# Nanobody design against a phage gp6-like connector protein

The target was a phage gp6-like head-tail connector protein from the Rhizobium/Agrobacterium group, possibly a single domain of it. Its site spanned several strands, neighboring loops and a short helical stretch.

Target sequence: MLVPKRIVAPAASILTLSEIKEHLRIEEDDDAENDLLQALIAVAETYLDGYSGVLGRCMITQTWRYSLYGWPSCRLDLPFPDVSSVIVRYRDDDDVEQILPESQYQVLEGACGSFVRWFDSFSGPSLYDRGDAVQVDMVCGYGDTAAEVPANIIHAAKLMIGAWYENRENIVISNLISQLPISVSAQALLATVRRVGV

Starting nanobody sequence: QVQLVESGGALVQPGGSLRLSCAASGFRFSLSFLRWYRQAPGKEREWVAGMLIALDLTSYEDSVKGRFTISRDDARNTVYLQMNSLKPEDTAVYYCNVRRRPEYWGQGTQVTVSS

Here is the predicted structure of the unmutated complex.
Amino acid sequence: MLVPKRIVAPAASILTLSEIKEHLRIEEDDDAENDLLQALIAVAETYLDGYSGVLGRCMITQTWRYSLYGWPSCRLDLPFPDVSSVIVRYRDDDDVEQILPESQYQVLEGACGSFVRWFDSFSGPSLYDRGDAVQVDMVCGYGDTAAEVPANIIHAAKLMIGAWYENRENIVISNLISQLPISVSAQALLATVRRVGV
Amino acid sequence: QVQLVESGGALVQPGGSLRLSCAASGFRFSLSFLRWYRQAPGKEREWVAGMLIALDLTSYEDSVKGRFTISRDDARNTVYLQMNSLKPEDTAVYYCNVRRRPEYWGQGTQVTVSS
């Protein structure tokens, strides 16, 4: 199995400058720190969202590609919960791309995430010998806008940005997310939405 | 409000052609996987074709491959199903579908292939 790759990014951010200025009690027309605030929003999104995020799920609608060496012997477990749609592509014996009809499988929700169930009539087509012979594109996320993201995720993001903003002189700007402080309150909010087993 | 509106269903002779339309609103069309289903009298609803809009990827049920073509008009937020070489077994109500959690369906449009 290959590491999932994001193919289509979210079209919107989980927070606007106006929303974070309101949270931080910064005047709307005070633009002195807009670049910093945008960077902090981006850091919060990187920390929470997608395959590398701590939630183990996607926030705003986005598309990820999961590549496999061959057909799984059983169901195919997906790296995310709440996958709304899946398209399955494969390389046949002649290395020609084929698209598996959606009638051959269904996407279901399991205890640890979404999975692809093959119908009993399914017989995995022969595959070309390559590391990405099967490619699965997944549409993931709560919805198209921040309004559809659970409020506890949004509030946790505001708490994290607030803590980082209050300590902004001590933050190394090019730093890894794992070095940023995360409050106990933010961790508690996130625990309610994390993917089971992450 | 998610809304899907199908149109274009008609009575046609075998071997004829027909183009169905599905106008979409209430969600971001460009990020969607839009599908056509059909339901013949006395049968369960079956998947016909689908399109992942962002990647321009199309998929077809084996019984319609080469005869049916799914396409889109992004300016009108509309998906089409061009049906060629129609057969009596293609007679059904055709539905447009999107899965946004929950799943949404259009009202359906009747296609009848009869000599």

Every structure and binding outcome described here was computed, not measured. Numbering runs sequentially along each chain, without an antibody scheme.

In the starting model, the nanobody's CDR1 reached target A11, S85, E102 and D144, CDR2 lay against target I7, V8, I87 and R89, and CDR3 paired arginines with acidic residues. Each variant was built on and compared with the reference, the best design up to that point.

## 1. F33P+T58K+R100K+E103D

Binder F33 packed against target S85, I87 and E102, and binder R100 formed a salt bridge with target D144. Binder T58 grazed target I99, while E103 had no steady partner. The variant was far inferior by the score and could not be placed confidently on the target. Proline may have distorted the backbone at 33, but no substitution was isolated.

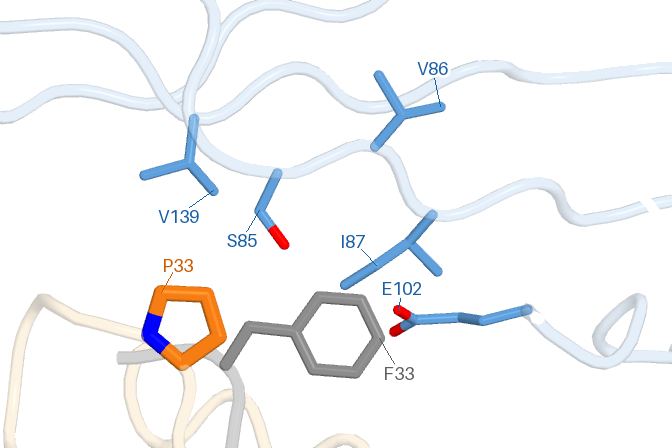
Position 33 in F33P, with the old side chain gray, the new one orange, and target residues including S85, I87 and E102 blue. In every panel, a dashed line is a polar contact in that particular model; the discussion ignores those that don't recur across predictions.

## 2. L31R

Binder L31, in CDR1, rested on target T61. With arginine there, predicted affinity rose, and this variant became the reference. R31 packed against target V8 and A11 and hydrogen-bonded to the A9 backbone, suggesting that a long polar side chain suited this loop. Elsewhere, binder R100 gained a salt bridge to target E148, and binder S59 lost its bond to the target L100 backbone.

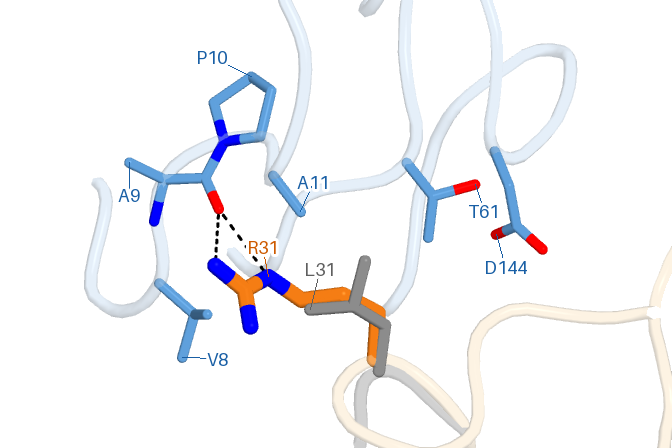
L31R beside target V8, A9, A11 and T61.

## 3. R28D+R100K

Binder R28 touched target A11 and D144, with a backbone hydrogen bond to the latter. In CDR3, R100 bridged to target D144 and E148. The pair was superior by the score and was carried forward. D28 kept the backbone bond but left A11, and K100 kept only the D144 salt bridge. Fewer crowded positive charges may have helped, though the contacts did not explain the gain.

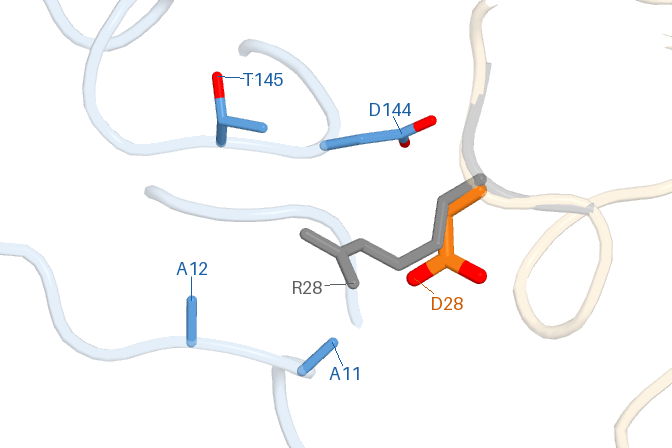
R28D near target A11 and D144.

## 4. R31Y

Binder R31 lay on target V8 and A11 and bonded to the A9 backbone. The tyrosine variant was expected to be a weaker binder. Y31 retained those contacts and added target P10 and T61, so lost packing was not the explanation. Arginine's charge or flexibility may have mattered more than the surface covered.

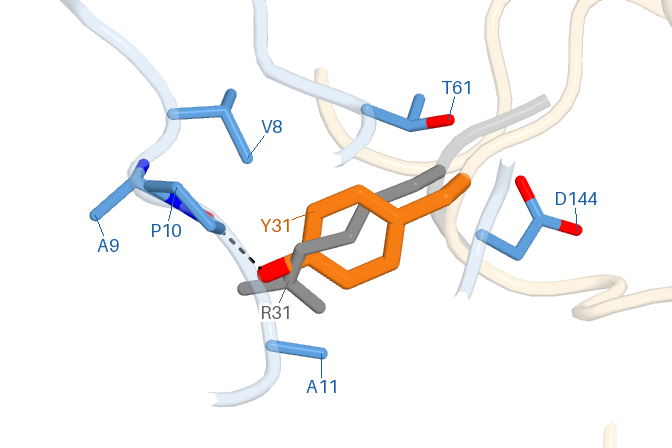
R31Y with target V8, A9, P10, A11 and T61.

## 5. S30R+F33V+T58K+E103D

Binder F33 sat on target S85 and I87, and binder T58 brushed target I99. Neither S30 nor E103 of the binder made steady contact. Predicted affinity rose, and all four substitutions entered the reference.

V33 touched only target S85, R30 and K58 skimmed target V8 and I99 respectively, and D103 stayed clear. Binder L52, L57 and R101 gained packing on target I87, I99 and S84, respectively. Binder W47 and R99 lost polar bonds to target E102, and binder L55 left target D137. The smaller valine may have let its neighbors settle closer, although credit belonged to the set.

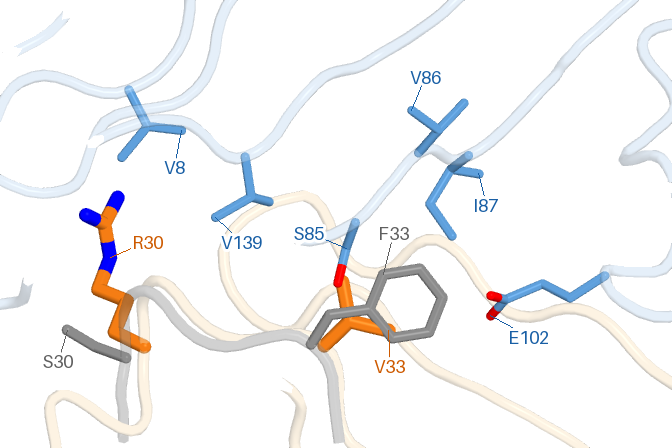
F33V and S30R with target V8, S85, I87 and E102.

## 6. R30L+L55F

Binder R30 only grazed target V8, while L55, in CDR2, packed on target I7 and V8. This variant proved inferior by the score. F55 kept both partners, but L30 had no steady contact, and binder A54 came off target V8. The larger ring may have pushed its neighbor away, or the lost charge at 30 may have counted.

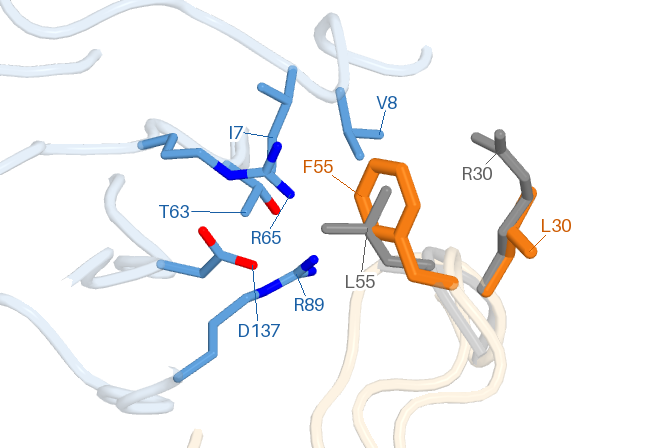
L55F and R30L near target I7 and V8.

## 7. D28N+V33P

Binder D28 held target D144 through packing and a backbone hydrogen bond, and binder V33 touched target S85. Predicted affinity fell sharply. N28 preserved its contacts, and P33 added target V139. However, packing was lost between binder R35 and target E102, binder L57 and target R89, and binder R101 and target S84. Both variants with proline at 33 fared badly, plausibly because proline lacks the backbone NH used in strand pairing.

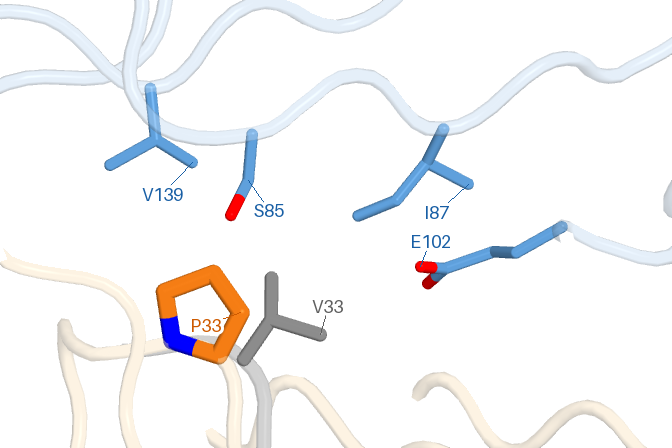
V33P with target S85, I87, E102 and V139.

## 8. R30K+L52G+K58G+S59L

In CDR2, L52 packed on target I87, S59 packed on target I99, and K58 brushed that same residue. Binder R30 skimmed target V8. A much weaker binder was expected, and no reliable binding arrangement emerged. Two glycines could have loosened CDR2 while removing the leucine's hydrophobic contact, but the four effects could not be separated.

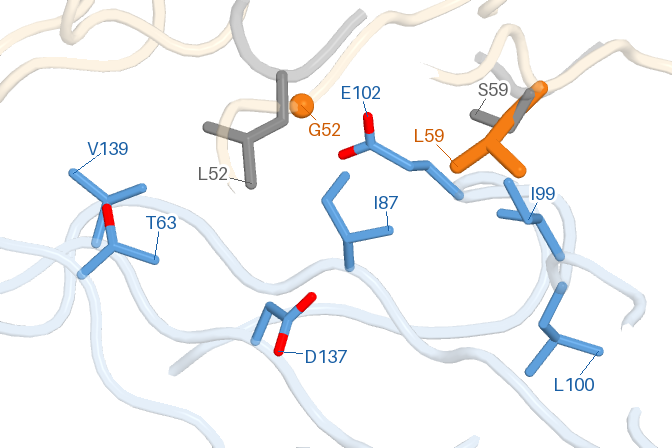
S59L and L52G, overlaid on the reference pose, near target I87, I99 and L100.

## 9. L52V+R101P

Binder L52 contacted target I87. Binder R101, in CDR3, packed on target D82 and S84, formed a salt bridge with D82 and hydrogen-bonded to the target G141 backbone. Predicted affinity fell. V52 still reached I87, whereas P101 had no steady partner, making loss of the arginine's polar network the likelier cause.

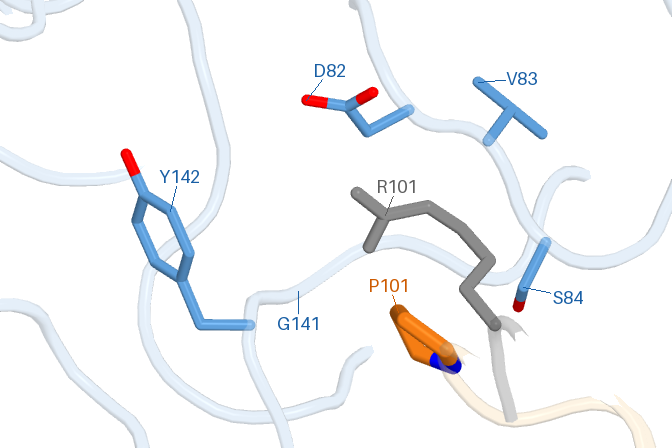
R101P beside target D82, S84 and G141.

## 10. D28E+L52D

Binder D28 met target D144, and binder L52 lay against target I87. By the score, the variant was greatly inferior. Both new residues kept those contacts, but binder V33 left target S85 and binder R101 left target S84. A carboxylate against hydrophobic I87 was probably costly, as burying a charge strips away its water, though E28 may have contributed.

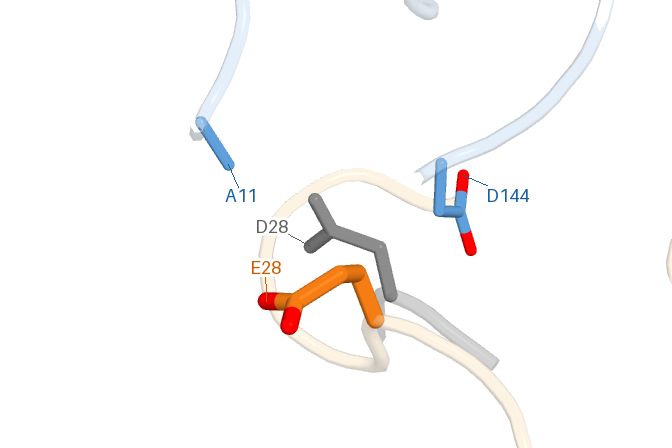
D28E near target A11 and D144.

## 11. R35K+L55Q

Binder R35 hydrogen-bonded to target S85 while packing against and forming a salt bridge with target E102. Binder L55 covered target I7 and V8. The result was a large fall in predicted affinity. K35 kept E102 but lost S85, and Q55 kept only I7, although binder L52 gained target D137. Lysine likely could not span two partners as arginine did, and polar glutamine probably suited the hydrophobic patch poorly.

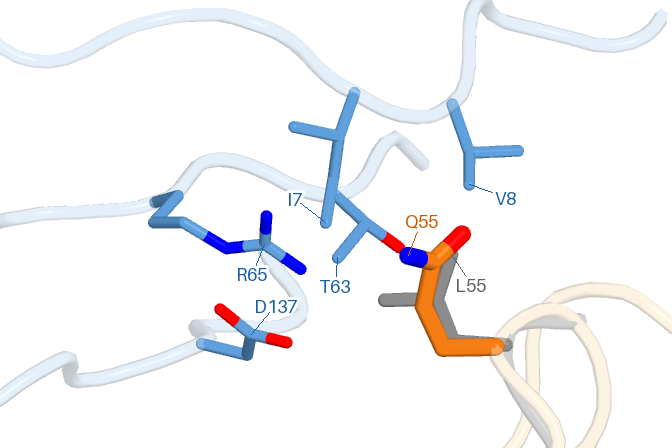
L55Q with target I7, V8 and D137.

## 12. R99K

Binder R99, in CDR3, lightly touched target S84 and S85. Predicted affinity was essentially unchanged, and the reference stayed. K99 made the same faint contacts, while binder R101 lost its packing on target S84. This marginal position apparently accepted either basic residue.

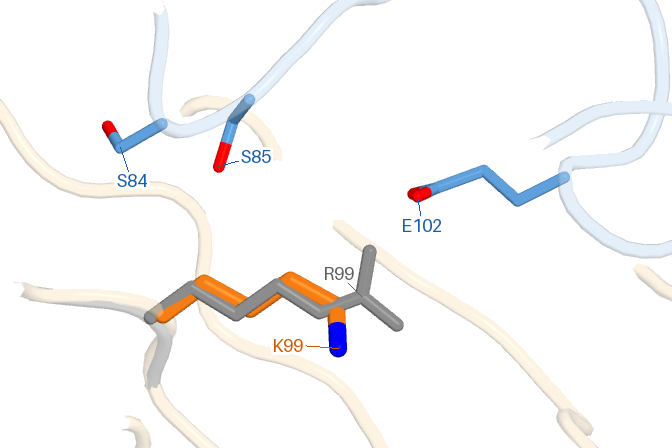
R99K near target S84, S85 and E102.

## 13. R35A+L57K

Binder R35 linked target S85 and E102, and binder L57 packed across target I87, R89 and I99. This variant was expected to bind far more weakly, and its position on the target was uncertain. Alanine could make neither of arginine's polar bonds, and lysine would bring a positive charge near target R89. Either could have disrupted the interface.

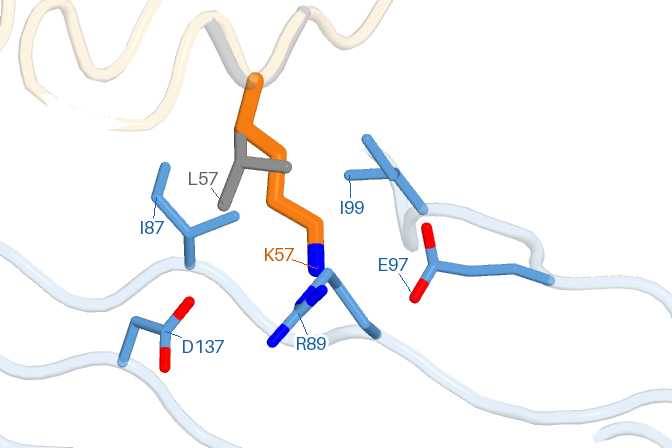
L57K, overlaid on the reference pose, with target I87, R89 and I99.

## 14. R30K+R31H+L52I+S59D

Binder R31 packed along target V8, P10 and A11 and bonded to the A9 backbone, while binder R30 grazed V8. Binder L52 and S59 touched target I87 and I99, respectively. The combination came out far inferior by the score, with no dependable model of the complex. Histidine's shorter reach and aspartate's charge beside I99 were possible causes, neither tested alone.

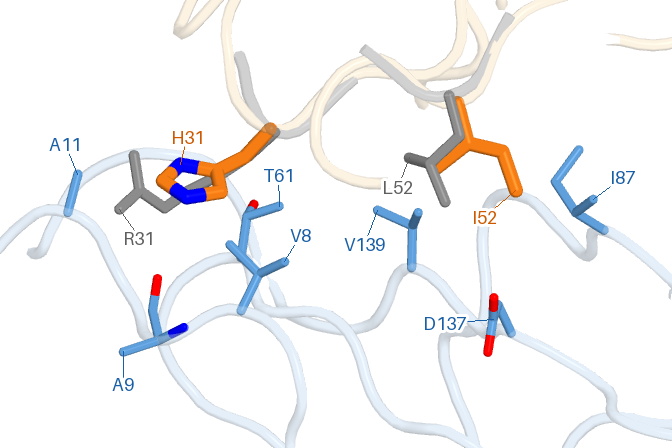
R31H and L52I, overlaid on the reference pose, near target V8, A9, A11 and I87.

## 15. V33F+R35K

Binder V33 rested on target S85, and binder R35 engaged both target S85 and E102. Predicted affinity fell. F33 reached target S85, I87 and E102, and binder L55 gained target D137, but K35 again lacked the S85 bond. The packing that binder L52, L57 and R101 had gained in variant 5 disappeared, consistent with phenylalanine holding them away from the target.

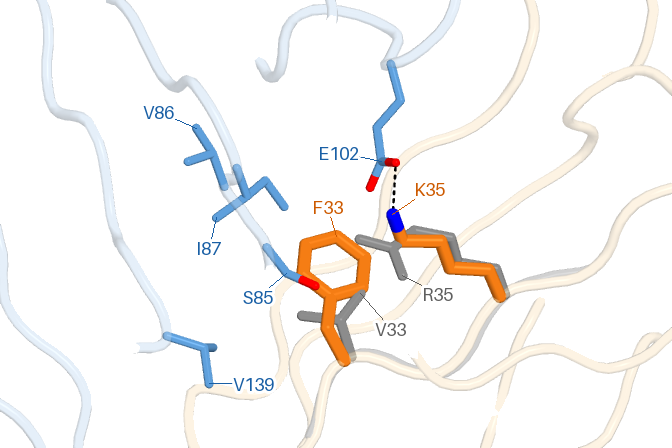
V33F and R35K with target S85, I87 and E102.

## The final design and what the target favored

Variant 5 was the best overall, carrying R28D+S30R+L31R+F33V+T58K+R100K+E103D. It was far superior to the start by the score, with a confidently predicted interface.

Final nanobody sequence: QVQLVESGGALVQPGGSLRLSCAASGFDFRRSVLRWYRQAPGKEREWVAGMLIALDLKSYEDSVKGRFTISRDDARNTVYLQMNSLKPEDTAVYYCNVRKRPDYWGQGTQVTVSS

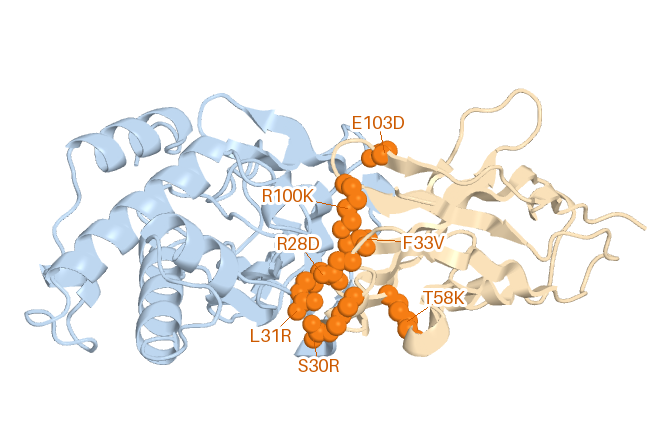
The final complex, with the target pale blue, the binder pale orange, and side chains differing from the start as orange spheres.

The predictions favored basic binder residues at four anchors: R31 along target V8 to A11, R35 between target S85 and E102, R101 at target D82 and G141, and K100 at target D144. Binder D28 also met D144, through a backbone bond that every residue tried there retained.

They also favored a small valine at binder position 33 and leucines at 52, 55 and 57, covering target I7, V8, I87 and I99. Framework W47 on target P101 and E102, and E61 bonded to target S103, completed the interface but were never varied.

Tyrosine at binder position 31 was disfavored on its own. On evidence from combined substitutions only, the predictions also argued against proline at 33 or 101, phenylalanine at 33 or 55, replacing R35, glycines in CDR2, and charged or polar residues in place of its leucines.